Researcher: The target is a bacterial FAS1 domain-containing protein: MRKLMMTLAATTALAAPAYAQDMNIVETAAGAGNFTTLVAAVEAAGLVETLSGEGPFTVFAPTDEAFAALPEGTVEGLLADPEALAAVLTYHVVPGAVMSGDLSDGMTATTVNGADITVSIDMGTVMVNDATVSTADIEASNGVIHVIDSVILPPM
The starting design is an 85-residue minibinder: DEEEEERAERIAERVYRALKRALGGEISEEDWEELYEIIKEALREAKENRDEFIEKFKEFVKKYSPTVRVPFIIALAAAAAELMQ

Predicted starting complex, target first:
């Protein structure tokens, strides 16, 4: 039952990429290990089925460090107003598959929240509102994930 | 009525499992048991006593760093939002 038997029979590198393409956005974020806050929020909100749907979706995924950097008053305000949290979560989702190559400086995109995000590109650095995209174009079976270094908050 | 309470309990169990999967090694087993009871109470009492259980929860998690505390707060808020719909 050791992997050595499979390694001997199928050592081609092509098999591994196919398995990565089979995971949806939620599974991909969960497997990465640094989106535990986002995944827990999505699971707690009952949004796994929605985000596992056909899509395509583009998700701007804050890291665990991005969530931890939220001001304490902001985090406590979201706990006191759960509907505000739903608005924040849906502000991170854009309908459609938006690759980094589709982005241009000054572009806006309408989120599932209904409010727009604004893309800025300066000397190769891509930002969404005030958040920097640290890793772009993580492909999932039903969409695209762009990693951001801070949580984006919808306008009032 | 009883269906609403069962839904809240299912959501509480989902929140607990999600958080335990994410943070299992960061929190003692005794604290997990207490957290589960607080989460259940917070979601079951969403209509009238929510603020009291939210304050109890916030006080309980203050002993943890932001990398542990924030996931708990965000997940509970997300579950409460889903329950209210």
């Amino acid at each position: 039952m050791r992997k050595l038997m499979m390694t001997l029979a199928a050592t081609t590198a092509l098999a591994a990429p196919a398995y990565a393409q089979d995971m949806n956005i939620v599974e991909t974020a969960a497997g990465a290990g640094n989106f535990t806050t986002l995944v827990a929020a999505v699971e707690a909100a009952g949004l796994v089925e929605t985000l596992s749907g056909e899509g395509p979706f583009t998700v701007f995924a804050p890291t665990d460090e991005a969530f931890a950097a939220l001001p304490e008053g902001t985090v406590e305000g979201l706990l006191a107003d759960p509907e505000a949290l739903a608005a924040v979560l849906t502000y991170h989702v854009v309908p459609g598959a938006v690759m980094s190559g589709d982005l241009s400086d000054g572009m806006t995109a309408t989120t599932v929240n209904g409010a727009d995000i604004t893309v800025s590109i300066d000397m190769g650095t891509v930002m969404v509102n005030d958040a920097t995209v640290s890793t772009a174009d993580i492909e999932a079976s039903n969409g695209v994930i762009h990693v951001i270094d801070s949580v984006i908050l919808p306008p009032m | 009525d009883e269906e609403e309470e069962e839904r809240a309990e299912r959501i509480a169990e989902r929140v607990y499992r999600a958080l335990k999967r994410a943070l299992g090694g960061e929190i003692s087993e005794e604290d997990w048991e207490e957290l589960y009871e607080i989460i259940k109470e917070a979601l079951r009492e969403a209509k009238e006593n929510r603020d009291e259980f939210i304050e109890k929860f916030k006080e309980f998690v203050k002993k943890y760093s932001p990398t542990v505390r924030v996931p708990f707060i965000i997940a509970l808020a997300a579950a409460a939002a889903e329950l209210m719909q």
How does it sit?

Modeller: The structures and outcomes here are all computed, with no affinity measurements behind them. The binder's fourth helix lies along a largely nonpolar patch, with V70, I73, I74 and A77 against target F67, V75, L79 and L85. Its first helix covers target A40 and A44, with R21 forming a salt bridge to target E43. From its third helix, I54 and K58 reach target L79.

Researcher: Is I73L predicted to improve on the starting design?

Modeller: No, they are roughly equal. In the fourth helix, isoleucine touches target V75 and L79, while leucine keeps only V75. The site seems to tolerate either greasy shape. The swap is not kept.

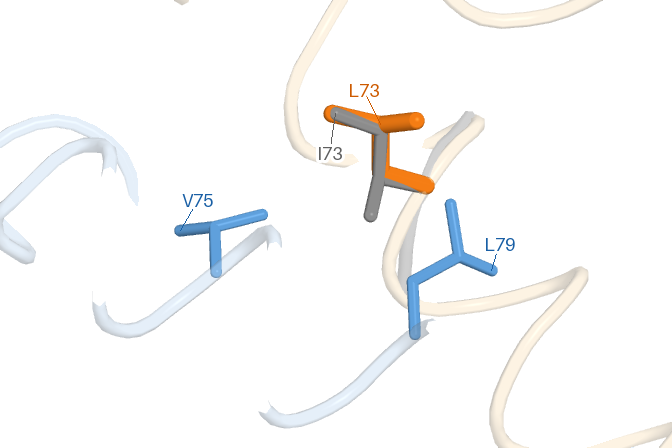
I73L beside target V75 and L79, with the old side chain gray, the new one orange and target residues blue. The close-ups each come from a single predicted structure, whose polar contacts are dashed; the text counts only contacts that most of the models share.

Researcher: How does T67N/V70T affect recognition of the target?

Modeller: Predicted recognition is essentially the same. Binder N67 only grazes the target, as threonine did. At binder position 70, threonine keeps valine's branched shape and its contact with target F67, but loses V75. Neither swap is kept.

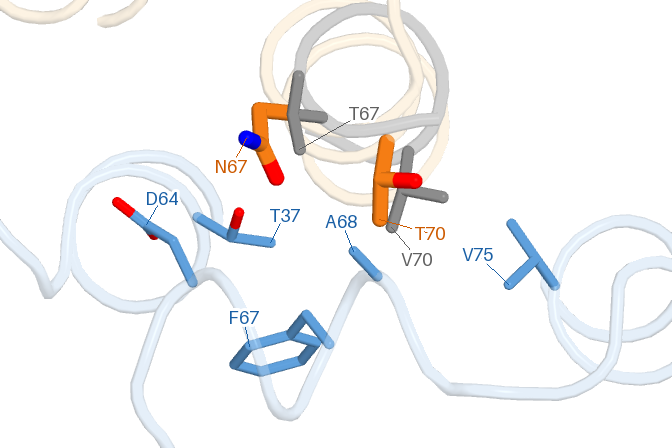
T67N/V70T with target D64, F67, A68 and V75.

Researcher: Before I put I54V/F57V on the order sheet, does it hurt binding?

Modeller: No, it is predicted to help. In the third helix, V54 reaches target A80 as well as L79, and V57 rests against L79, which phenylalanine only brushed. Binder F53 joins them, while K58 loses that contact. Smaller side chains may let the helix settle around this leucine, though neither swap can be credited alone. This becomes the parent sequence.

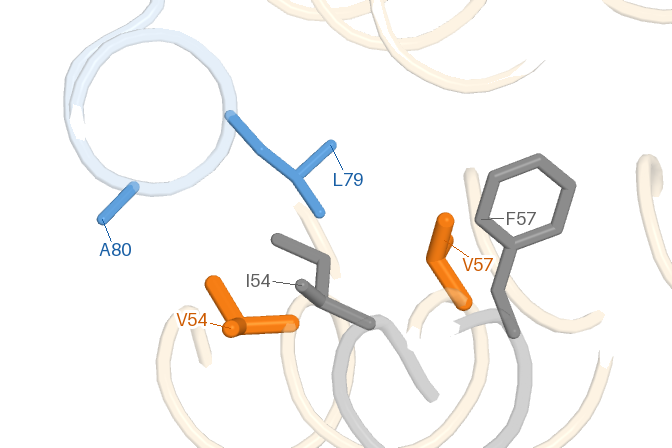
I54V/F57V with target L79 and A80.

Researcher: After E82D, does the binder attach better?

Modeller: Yes, far better in the prediction, and the swap is kept. Near the end of the fourth helix, glutamate touches target A45 and hydrogen-bonds to the backbone of G46. Aspartate keeps only the A45 contact, so the contacts don't explain the gain. A shorter side chain may simply fit better here.

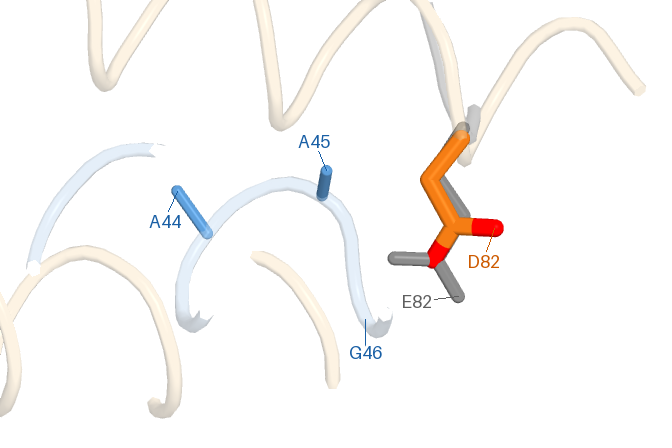
E82D with target A44, A45 and G46.

Researcher: Is K58R/D82N an improvement on the parent sequence?

Modeller: Yes, a predicted improvement. Binder R58 forms a salt bridge with target E76, which lysine only skimmed. Binder N82 stays against target A45 and adds a hydrogen bond to the A44 backbone, which suits an amide's ability to donate one. Binder R14 loses its hydrogen bonds to the target backbone, and A77 leaves target L79. Either swap could account for the gain, and both carry forward.

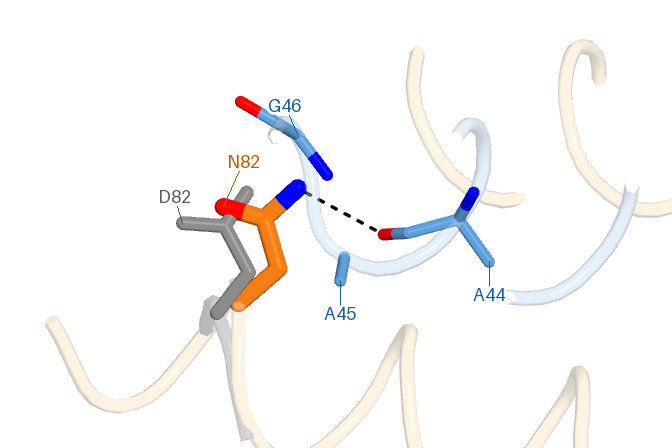
D82N with target A44, A45 and G46.

Researcher: What does L76M do to recognition?

Modeller: Recognition is predicted to improve, so M76 joins the parent sequence. This fourth-helix leucine has no lasting target contact in the parent, whereas methionine lightly meets target L79. Binder A77 regains L79 too, although R50 loses a salt bridge to target E83. Flexible methionine may help the helix close around that leucine.

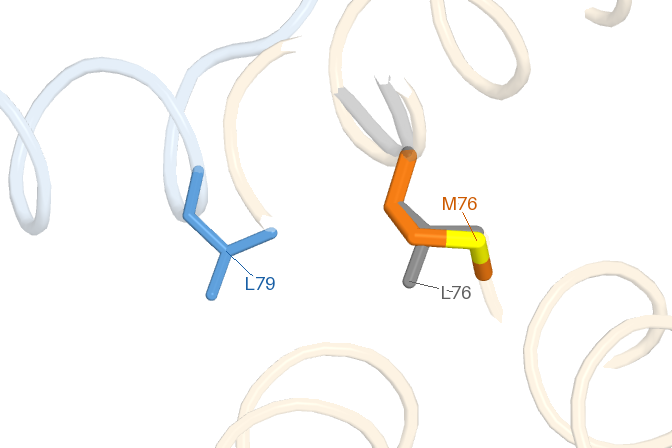
L76M beside target L79.

Researcher: Would D51E/V70N hurt binding?

Modeller: Yes, predicted binding suffers badly. Binder position 51 stays clear of the target with either acid. V70 nestles against target F67 and V75, but polar N70 only grazes F67 and A68. Binder I74 also loses target T37, and A77 loses L79. The pair is dropped.

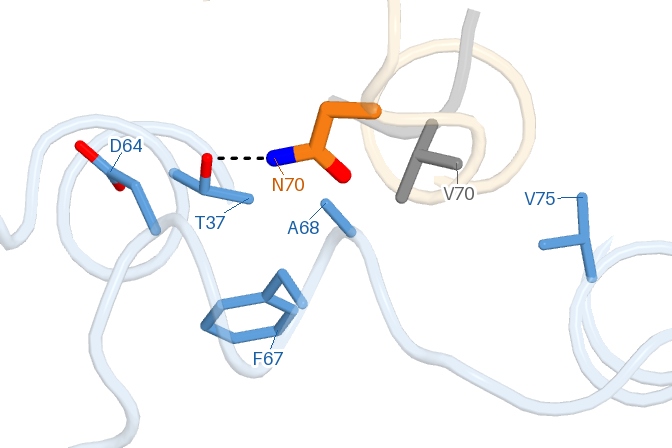
V70N with target T37, F67, A68 and V75.

Researcher: Does the binder attach better with V15A/V70N?

Modeller: No, it is expected to attach less well. In the first helix, trimming valine to alanine leaves only a faint touch on target A44. Binder N70 likewise just skims target F67, A68 and V75. Both swaps give up nonpolar contact, so either could be responsible. Neither stays.

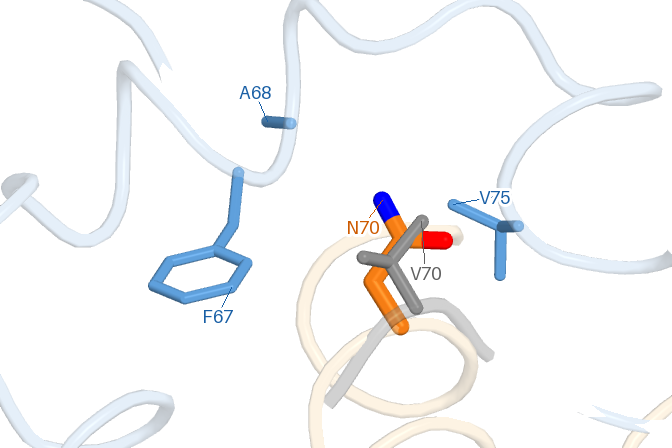
V70N with target F67, A68 and V75.

Researcher: Does S65P/V70N improve on the parent sequence?

Modeller: No, the prediction is roughly equal, and the parent stands. Binder position 65, in a loop, has no regular target contact either way. This time N70 hydrogen-bonds to the backbone of target F67, A68 and L70, and lies against A68 and V75. Those bonds may repay the cost of burying an amide, perhaps helped by proline stiffening the loop.

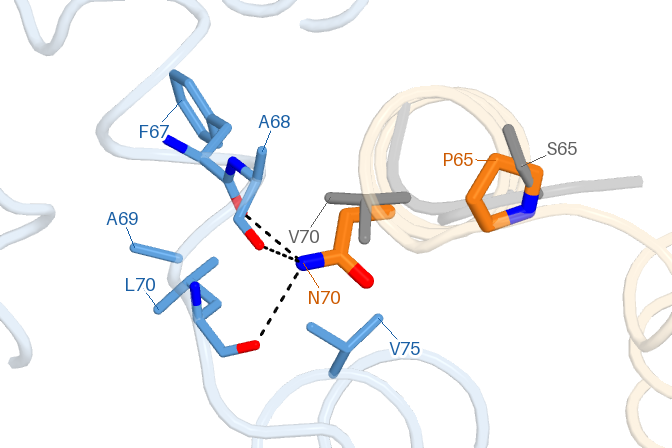
S65P/V70N with target F67, A68, L70 and V75.

Researcher: How is recognition affected by E41R/A80M?

Modeller: It suffers in the model, so the pair is set aside. Binder position 41, in the second helix, is off the interface with either charge. Binder M80 touches target P82 as alanine did, but binder M84 loses that proline, and R50 loses a hydrogen bond to the backbone of target A80. The extra bulk may crowd this corner.

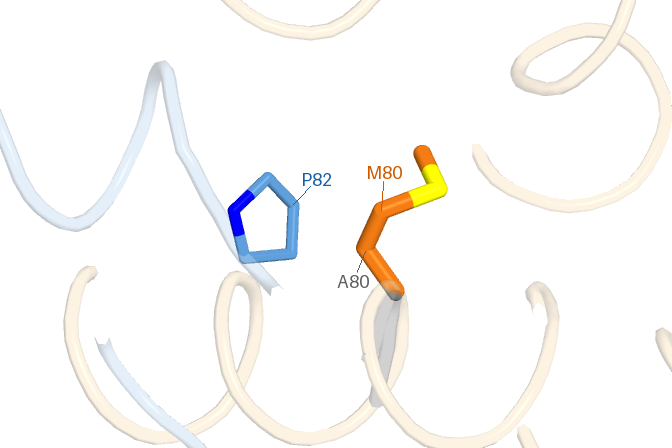
A80M beside target P82.

Researcher: Before I order V70N/A80M, does it hurt binding?

Modeller: Yes, predicted binding is far worse. The binder shifts on the target: N70 trades F67 and V75 for a hydrogen bond to target T37, and M80 meets target A44 in place of P82. Binder R50 and M84 lose P82 as well. Neither swap is kept.

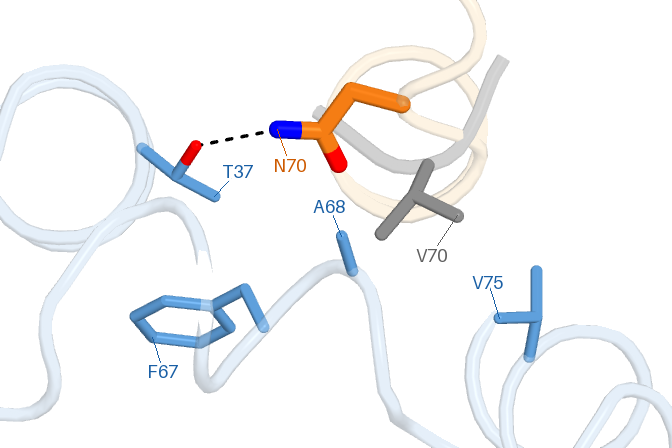
V70N with target T37, F67, A68 and V75.

Researcher: With V70N alone, does the binder attach better?

Modeller: No, it is predicted to attach far less well, and valine stays. N70 again gives up target F67 and V75 for a hydrogen bond to T37, and binder M84 comes away from target P82. That bond seems a poor exchange for the nonpolar fit. The even result with S65P therefore appears to depend on the proline.

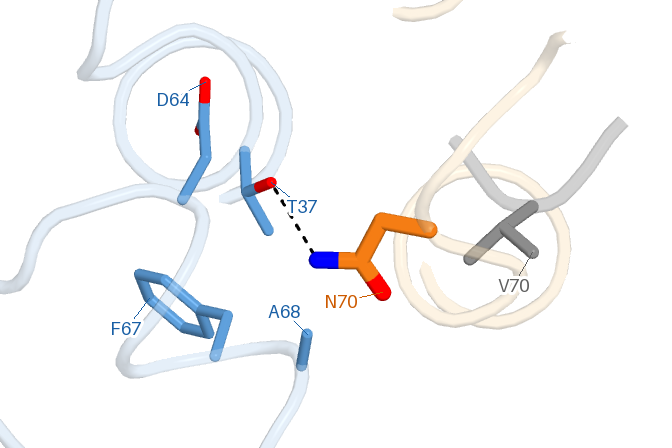
V70N with target T37, F67 and A68, the old binder laid onto the new pose.

Researcher: Is A80M alone an improvement?

Modeller: No, a predicted step backward, so alanine stays. Both side chains touch target P82, and the contacts don't account for the loss. Methionine may be too large where the fourth helix runs close to that proline. It could explain the decline with E41R/A80M by itself.

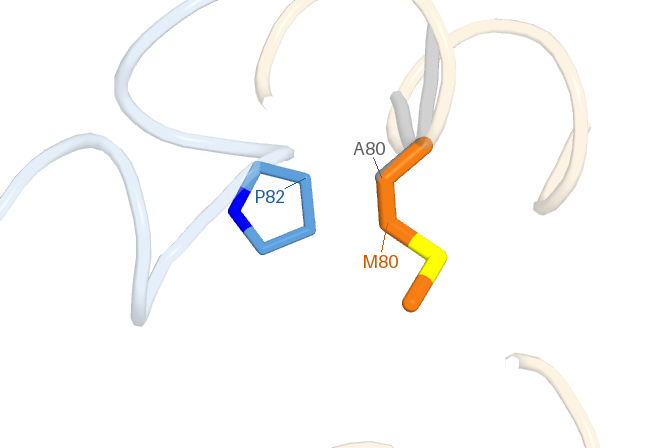
A80M with target P82.

Researcher: What effect does E33R/V70N have on recognition?

Modeller: Predicted recognition suffers severely. The binder can't be placed reliably, so there are no new contacts to interpret. Binder E33, in the second helix, was off the interface, while V70 met target F67 and V75. V70N is damaging alone, leaving the role of the charge reversal unclear. Both are dropped.

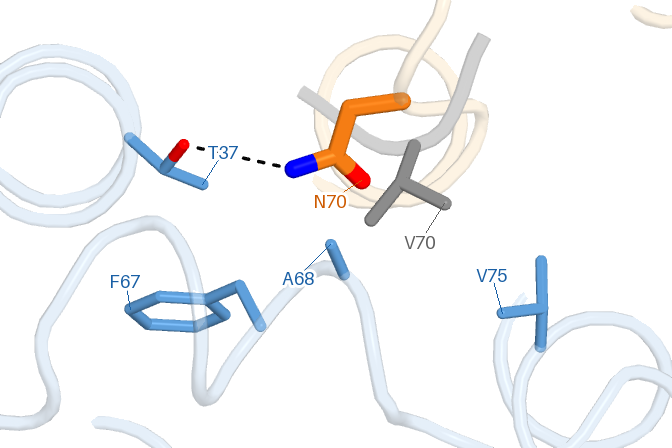
V70N with target T37, F67, A68 and V75.

Researcher: If I order N82F, does binding suffer?

Modeller: Yes, it is predicted to. The ring lies against target A45 and G46 but cannot make asparagine's hydrogen bond to the A44 backbone. Binder R50 also loses its bond to target A80, and binder A77 slips off target L79. A small polar group seems to suit this spot better, and N82 stays.

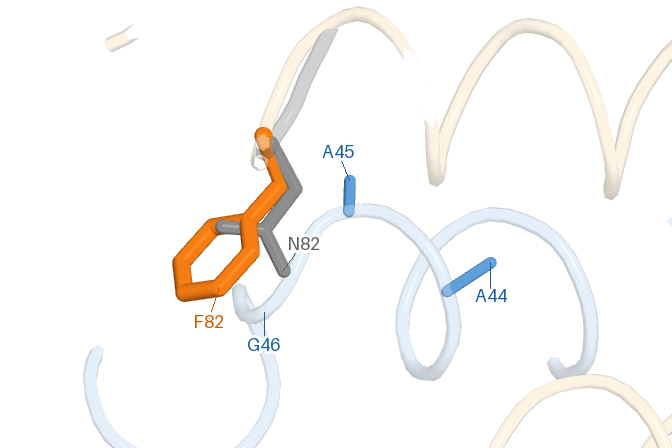
N82F with target A44, A45 and G46.

Researcher: After F53Q/N82K, does the binder attach better?

Modeller: No, far less well in the prediction. In the third helix, F53 covers target L79, a contact polar glutamine gives up. Binder K82 keeps target A45 but loses the bond to A44. A new salt bridge from binder R69 to target E72 evidently doesn't compensate. The cost can't be divided between the swaps, and neither is kept.

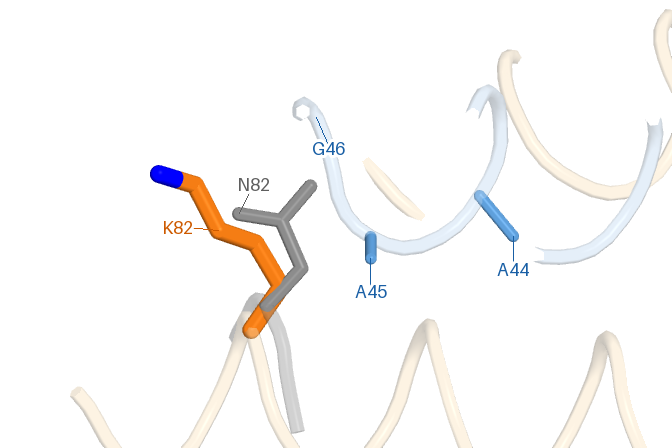
N82K with target A44, A45 and G46.

Researcher: Is V57Y/N82E an improvement on the parent sequence?

Modeller: No, a large predicted step backward, with no trustworthy placement of the binder. The pair replaces the valine against target L79 and the asparagine bonded to target A44. It restores a ring at binder position 57 and glutamate at 82, which may undo the earlier gains. The parent stands.

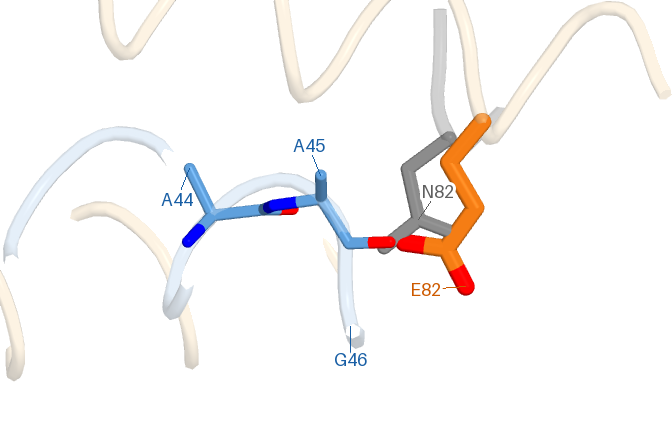
N82E with target A44, A45 and G46.

Researcher: How does N49R affect recognition?

Modeller: It looks essentially the same in the model. Binder position 49 lies in a loop, and neither side chain holds a target contact, so the added charge seems to have no partner. The swap is not kept.

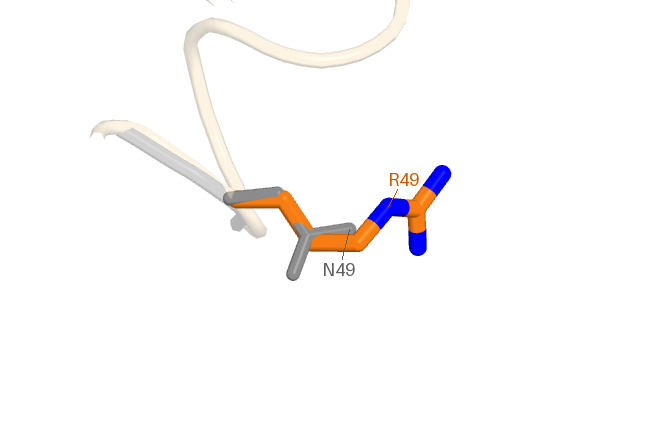
N49R, with no target residue near enough to draw.

Researcher: Which candidate is best overall?

Modeller: The one carrying I54V/F57V/K58R/L76M/E82N. It is predicted to bind far better than the starting design, with a confidently modelled interface.
Its sequence is: DEEEEERAERIAERVYRALKRALGGEISEEDWEELYEIIKEALREAKENRDEFVEKVREFVKKYSPTVRVPFIIAMAAAAANLMQ

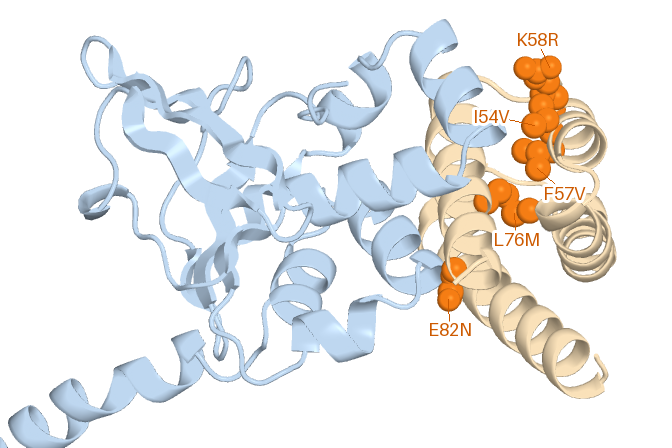
The whole final complex, target pale blue and binder pale orange, with side chains that differ from the start as orange spheres.

Researcher: What does this target want from a binder?

Modeller: The predictions favor a close, mostly nonpolar fit. Binder V70, I73, I74 and A77 cover target F67, V75, L79 and L85, while F53, V54 and V57 surround L79, with methionine preferred to leucine at nearby 76. Binder V15, A18 and A78 cover target A40, A41, A44 and A45. Beside target P82, binder position 80 does better as alanine than as methionine.

Polar groups are favored where they have partners: binder R21 with target E43, R58 with target E76, and a short side chain at 82, with asparagine reaching the target's A44 backbone.

The predictions argue against long or bulky side chains at binder position 82, and against asparagine at 70, which holds level only alongside S65P. Glutamine at 53 and tyrosine at 57 also look risky, though each appears only with a second swap.